# Designing a minibinder against an S4 domain

The chemical problem at this site was to cover exposed hydrocarbon while accommodating the charges around it. The target, an RNA-binding S4 domain protein from Bacillota, presented isoleucines and a valine among glutamates, lysines and loop backbone. Burying such hydrocarbon is generally favorable, but polar groups stripped of water need new partners.

Target sequence: MEYKQKEVNITSEFIKLDSLLKFAGIVETGGIGKEIILEERIKVNGEVCTMRGKKIRPGDKVQIDEIKTELVIK

Starting binder, 83 residues: SEEERRRRRERRRIFFKLLRRFVEEDERNGGLSREERERRKREVAEEAFRQLKRRGYEEEDIRRDVRELLHFINLYLEIREEQ

Structure prediction before any mutation:
């Protein structure tokens, strides 16, 4: 699958996955972010992740296949 | 509850099915024109509303879901058009 990349700059050592989706503008609310994570719609470094509290760090990539988008965390 | 989880899964399944359909159509043949994109967004929103209404969801919840669907579509389009 070919992704369009979106750069996301974080100012902390990490951001939790559900917070990242809201921070990056993927979702408007944390509730929806939690839902799509639990529904297996989000990949971290190419693998489906259902842990909404997964710590995402600079260098990680988060894929949302439904919109062919990859977040590149810096 | 299990019933609440099942209903949320149904809403998300409909949501992502319609999103995927839009994205796949937009990617075909080099993309939709600006006018076609607007028409298709309306059509997708109307279809989402119909499917959720038929299944008995409340209109306020349906409208929230439709707004979020359009948000995902707009995000997809924005990223592709990054200027």
């Amino acid at each position: 699958m070919e992704y369009k990349q979106k750069e996301v700059n974080i100012t902390s050592e990490f951001i939790k996955l559900d917070s990242l989706l809201k921070f990056a503008g993927i979702v408007e609310t944390g509730g929806i972010g939690k839902e799509i994570i639990l529904e297996e719609r989000i990949k971290v470094n190419g693998e489906v992740c259902t842990m909404r509290g997964k710590k995402i760090r600079p260098g990680d990539k988060v894929q949302i296949d439904e919109i062919k988008t990859e977040l590149v965390i810096k | 509850s299990e019933e609440e989880r099942r209903r949320r899964r149904e809403r998300r399944r409909i949501f992502f099915k319609l999103l995927r359909r839009f994205v796949e159509e937009d990617e075909r043949n080099g993309g939709l024109s600006r006018e076609e994109r607007e028409r298709r967004k309306r059509e997708v929103a109307e279809e989402a509303f119909r499917q959720l209404k038929r299944r008995g969801y409340e209109e306020e919840d349906i409208r929230r879901d439709v707004r979020e669907l359009l948000h995902f579509i707009n995000l997809y389009l924005e990223i592709r058009e990054e200027q």

All structures and binding effects described here came from computational prediction, not from laboratory measurement.

The binder engaged the site through helices 1 and 3. Each variant was made from, and compared with, the working design, meaning the best so far. Residues below belong to the binder unless assigned to the target.

## The target's acidic helix and neighboring strands

R12I, E68L and R80A, compared with the starting design, produced looser predicted binding. I12 gave up arginine's salt bridge to target E35 and lay against target E39, while R11 took over the bridge. L68 and A80 still touched target I32 and K4, respectively, but H71 left target E28.

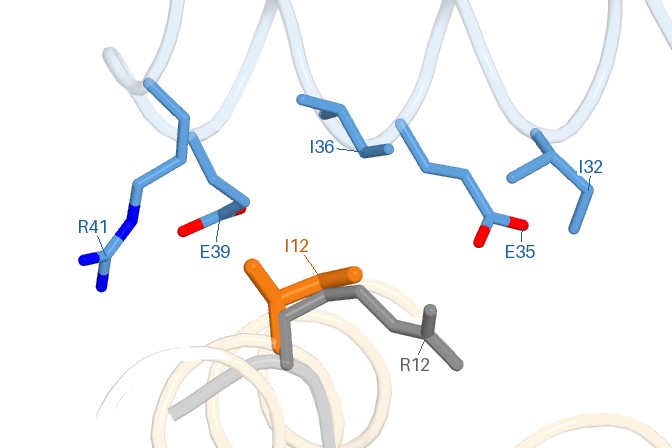
R12I near target E35 and E39, with the old side chain gray, the new one orange and target residues blue. The close-ups each come from a single predicted structure, whose polar contacts are dashed; the text goes by what most predictions agree on, which may be fewer bonds.

With L19N, I79F and R80Y applied, predicted binding was greatly reduced. No reliable binding arrangement emerged, so the new contacts were unknown. L19 had covered target I67, a role that polar asparagine would probably fill poorly, while I79 and R80 had lain against target K4.

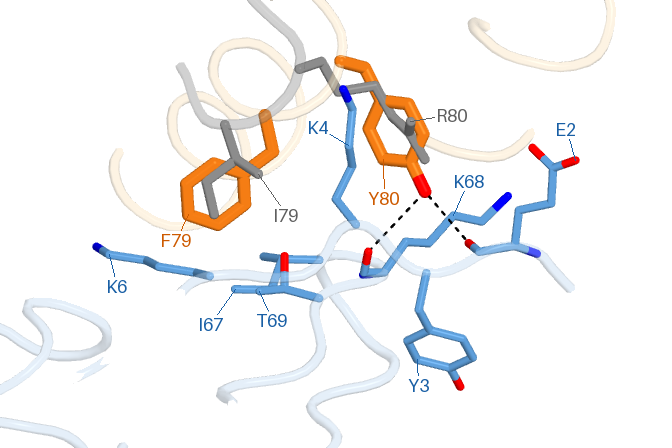
I79F and R80Y near target K4, K6 and T69.

For R12L, Y76Q and I79T, the predicted consequence was a large loss. L12 traded the salt bridge for packing along target E35, I36 and E39. Q76 still reached target I67, but L75 left it, and T79 lost target T69. More polar side chains at 76 and 79 may have covered this surface less well.

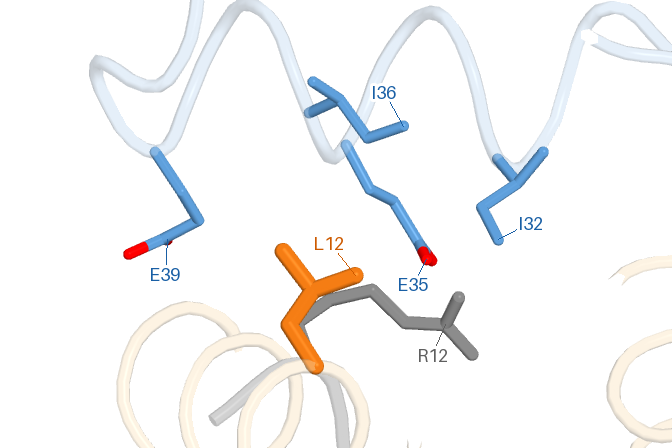
R12L beside target E35, I36 and E39.

On introducing R12I, F72L and I79V, predicted affinity increased greatly, and this variant became the working design. I12 packed against target E35, E39 and R41, with R11 again supplying the bridge. L72 kept target I26 but released V27, and V79 kept target K4 while exchanging T69 for K6. In this design, E68 hydrogen-bonded to the target loop at E28 and T29. Smaller hydrophobic residues may have let helix 3 settle better, although no single substitution could be credited.

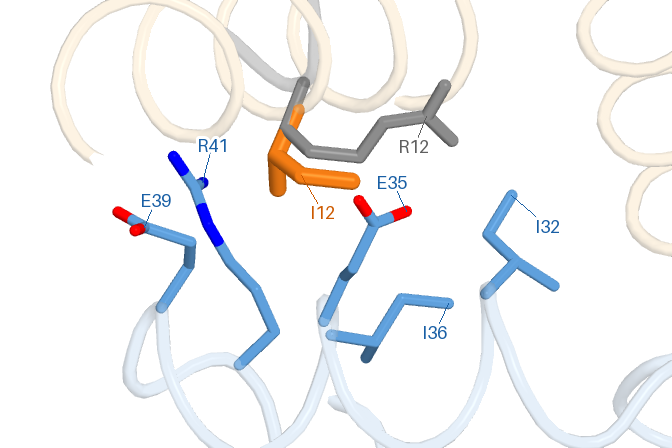
R12I among target E35, E39 and R41.

## The target loop from G25 to T29

D65M, E68R and H71Q produced looser predicted binding than the working design. M65, like the aspartate, only grazed target I32. R68 replaced a like-charge encounter with a salt bridge to target E28, but lost the loop hydrogen bonds, and Q71 lost histidine's bond to the target G25 backbone. Those bonds apparently mattered more than charge matching.

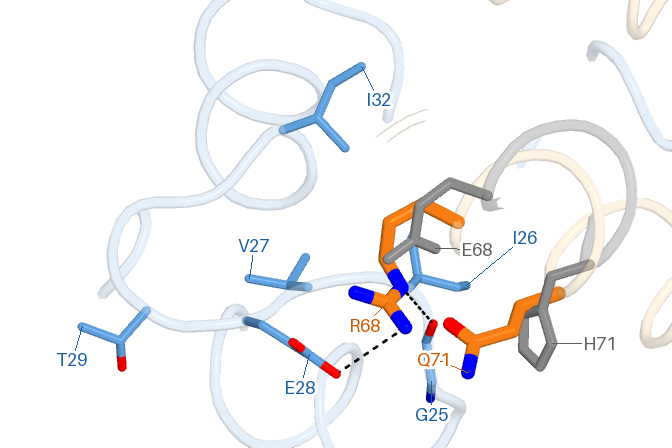
E68R and H71Q beside target G25, E28 and T29.

With F16Y, E68H and L75H applied, binding was predicted to fall sharply. Y16 and H75 kept their predecessors' partners, but H68 retained only target I32. The missing loop bonds, and a more polar side chain against target I26, were plausible costs.

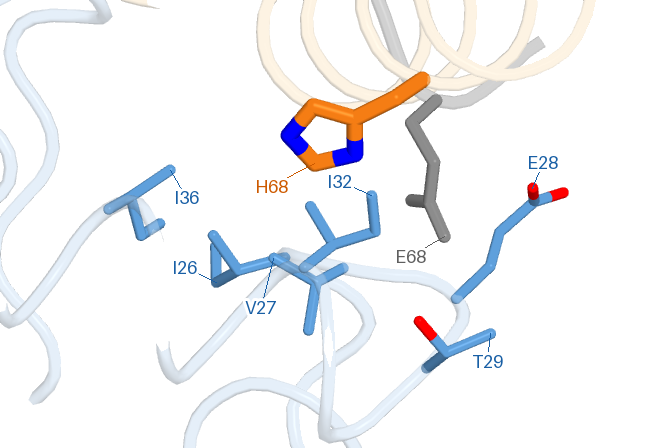
E68H near target E28, T29 and I32.

I12S, E68Q and H71P brought a predicted loss. S12 touched only target E39, and Q68, despite resembling glutamate, made no loop hydrogen bonds. P71 rested on target I26 but could not donate a bond to target G25, and proline may also have distorted helix 3.

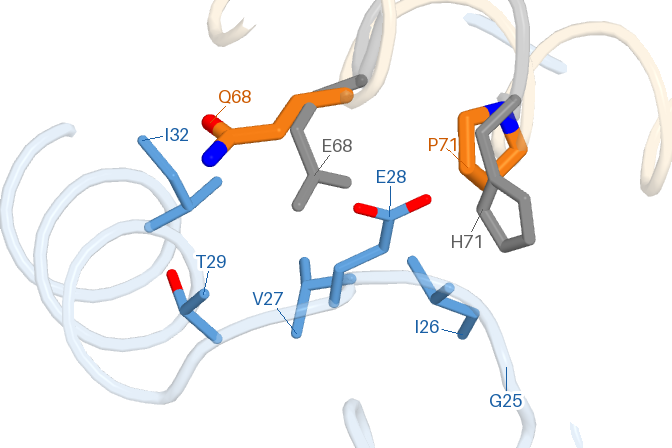
E68Q and H71P along the target loop from G25 to T29.

Under R8N, F16Q and H71N, computed affinity decreased. N8 hydrogen-bonded to target E35 but lost arginine's bridge to target E39. Q16 bonded to target E66 while abandoning target I36. N71 preserved the bond to target G25 but left target V27 and E28. The new hydrogen bonds seemingly did not repay the lost packing and charge pairing.

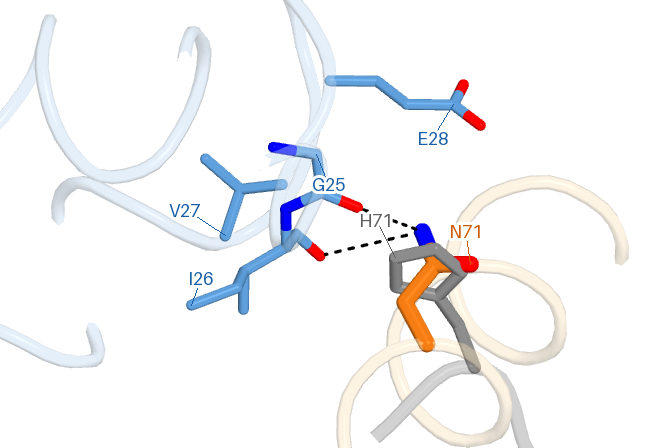
H71N beside target G25, I26 and V27.

R20G, E24D and E68L produced looser modelled binding. G20 removed both a bridge to target E66 and a repulsion with target R41, while D24 gained a bridge to target K68. L68 packed on target V27 and I32, but its side chain could not hydrogen-bond to the loop.

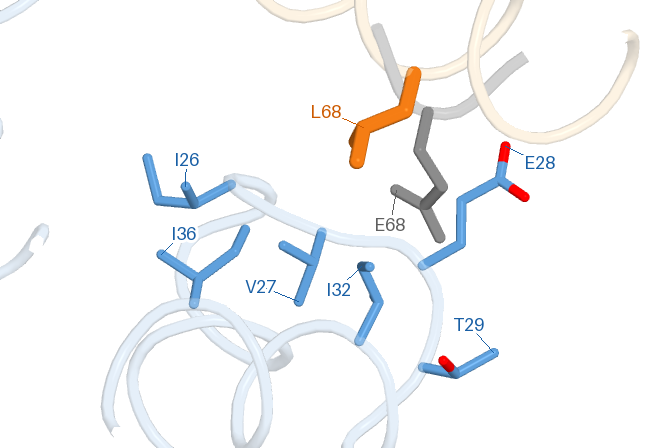
E68L near target V27, T29 and I32.

## The hydrophobic center and the rim around target K4 and K68

With F16K, L72Y and Q83K applied, predicted binding was greatly reduced. K16 bridged to target E40 but left target R41 and E66. Y72 bonded to the target I26 backbone and reached target G33 and I37, while K83 lost glutamine's hold on target K4 and Q5. A charge beside target I36 and a larger ring at 72 may have disturbed the fit, since R9 and R11 also lost their bridges.

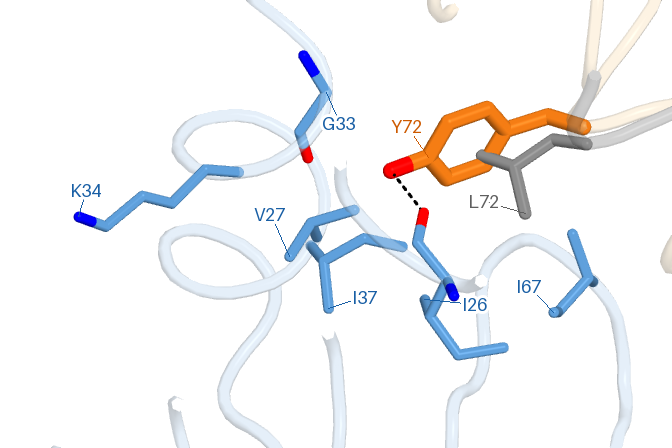
L72Y among target I26, G33, I37 and I67.

For R11K, F15Y and R80W, the modelled consequence was a loss. K11 maintained the bridge to target E35, but Y15 only brushed target I32, where phenylalanine had packed. W80 added packing on target Y3 and K68 while losing the bond to the target I67 backbone. The added surface apparently did not compensate.

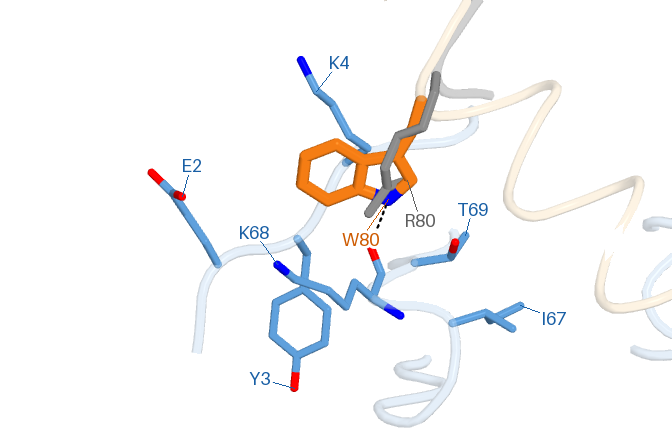
R80W near target Y3, K4, I67 and K68.

On introducing R67M, R80H and Q83M, predicted affinity stayed about level, and the working design was retained. M67 lost the bridge to target E28, and M83 disengaged. H80 preserved the backbone bonds to target I67 and K68 and added one to target T69, suggesting that histidine could fill arginine's role.

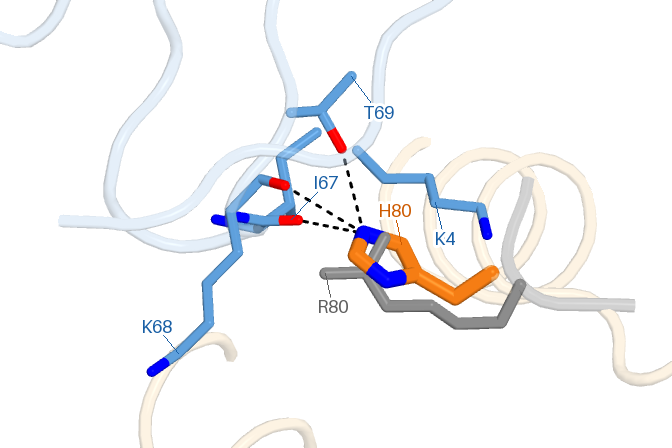
R80H beside target I67, K68 and T69.

E27W, R67M and Q83D produced roughly equivalent predicted binding and were not carried forward. W27 lay against target K68, whose salt bridge passed to E24. Positions 67 and 83 again lost their contacts without an evident net penalty, so these seemed dispensable.

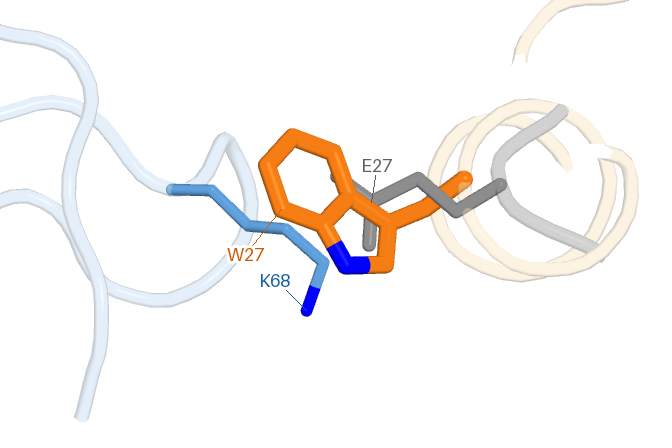
E27W beside target K68.

## Helix 1 charges and the middle of helix 3

With I12R, R28E and E68L applied, computed binding was greatly reduced. R12 regained its bridge to target E35, but R9 and R11 lost theirs. Position 28 had no stable target contact before or after. L68 made only glancing contact with target I26 and I32, so both helices appeared to suffer.

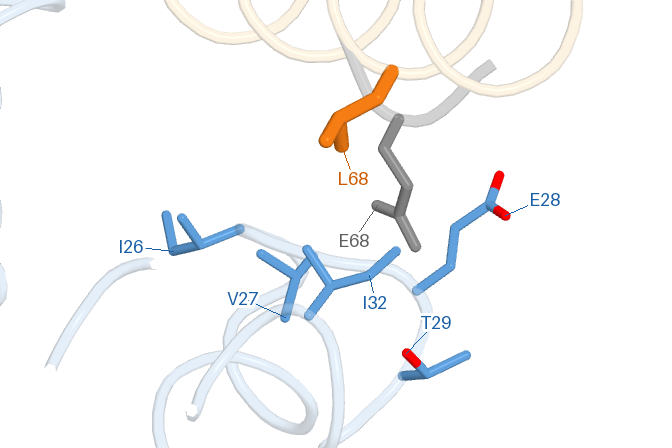
E68L near target I26, T29 and I32.

R20G, E27D and E82N brought a predicted gain, making this the working design. G20 again shed both the attraction to target E66 and the repulsion from target R41. D27 kept the bridge to target K68, N82 made no lasting contact, and L72 gained target I67. These contacts did not clearly explain the gain. They did suggest that the earlier R20G variant had suffered from its accompanying substitutions, which included E68L.

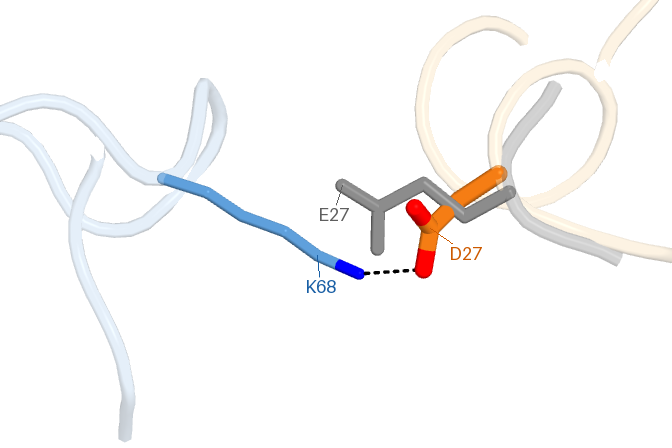
E27D beside target K68.

Under D26A, E68L and L75V, predicted affinity dropped steeply. Position 26 remained out of contact, and L68 kept only target I32. V75 merely skimmed the target, whereas leucine had packed on target K6 and I26; valine was probably too short.

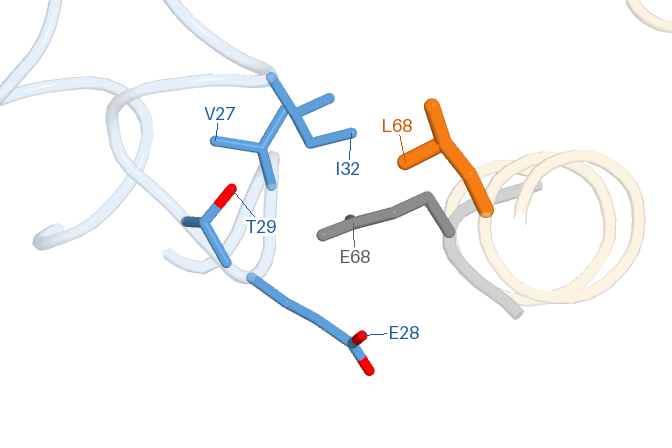
E68L near target V27, E28 and I32.

E68L, L75V and R80A produced much looser predicted binding. L68 again lacked the loop bonds, V75 held target I26 but not K6, and A80 lost the backbone bonds to target I67 and K68. Helix 3 thus appeared weakened at several points.

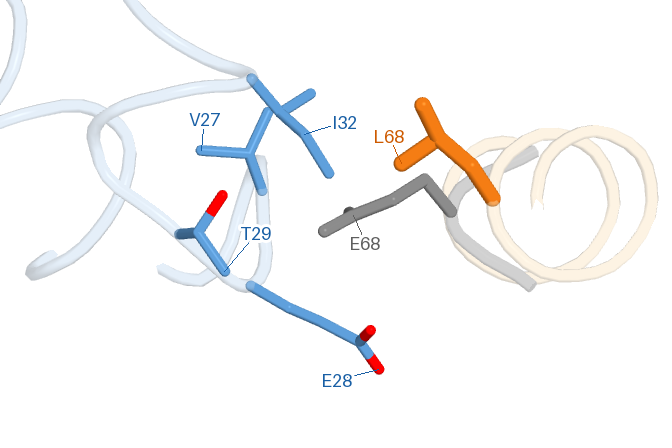
E68L beside target E28, T29 and I32.

With R54A, E68L and L75V applied, modelled binding was reduced. Position 54, on helix 2, stayed out of contact. L68 lost the loop bonds, V75 hardly met the target, and R8 lost its bridge to target E39. The contacts did not explain why this loss was smaller than with the related variants.

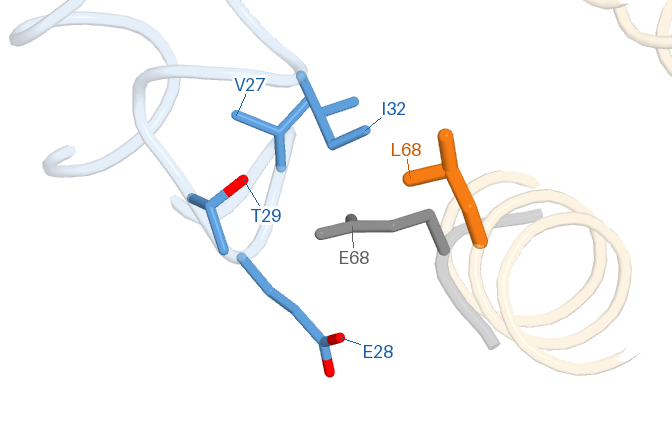
E68L with target V27, T29 and I32 nearby.

For R9D, I12V and E24K, the predicted consequence was a loss. V12 kept isoleucine's partners and added target R41. D9, however, turned a bridge with target E39 into a like-charge encounter, and K24 lost the bridge to target K68. The charge reversals were the likelier cause.

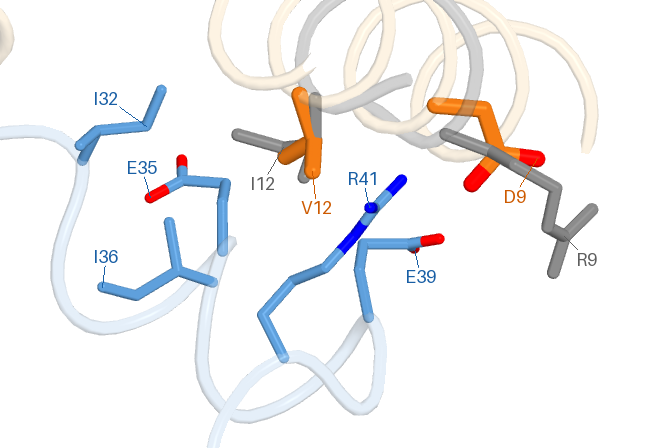
I12V and R9D near target E35, E39 and R41.

## What the site asks of a binder

The best design overall carried R12I, R20G, E27D, F72L, I79V and E82N. Its modelled interface was confident, and its predicted binding was far better than that of the start.

Final sequence: SEEERRRRRERIRIFFKLLGRFVEEDDRNGGLSREERERRKREVAEEAFRQLKRRGYEEEDIRRDVRELLHLINLYLEVRENQ

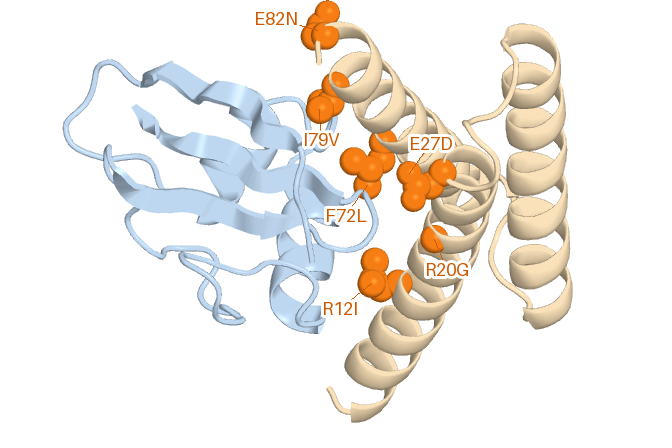
The final complex, with the target pale blue, the binder pale orange and side chains differing from the start as orange spheres.

Because substitutions always came in groups, preferences at single positions remained inferences. The predictions favored a hydrophobic center: F15 and F16 over target I32 and I36, with L19, V23, L72, L75 and Y76 around target I26 and I67. The best combination included compact aliphatic residues at 12, 72 and 79.

Around that center, they favored positive side chains at 8, 9 and 11 facing target E35 and E39, and carboxylates at 24 and 27 facing target K68. They also favored hydrogen bonds to the target backbone from E68, H71 and arginine or histidine at 80, while 67 and 83 appeared tolerant.

The predictions argued against polar residues in the center, valine at 75 and charge reversals at the rim. Most consistently, every variant that replaced binder E68 was predicted to bind less well, even though this glutamate sat close to the like charge of target E28.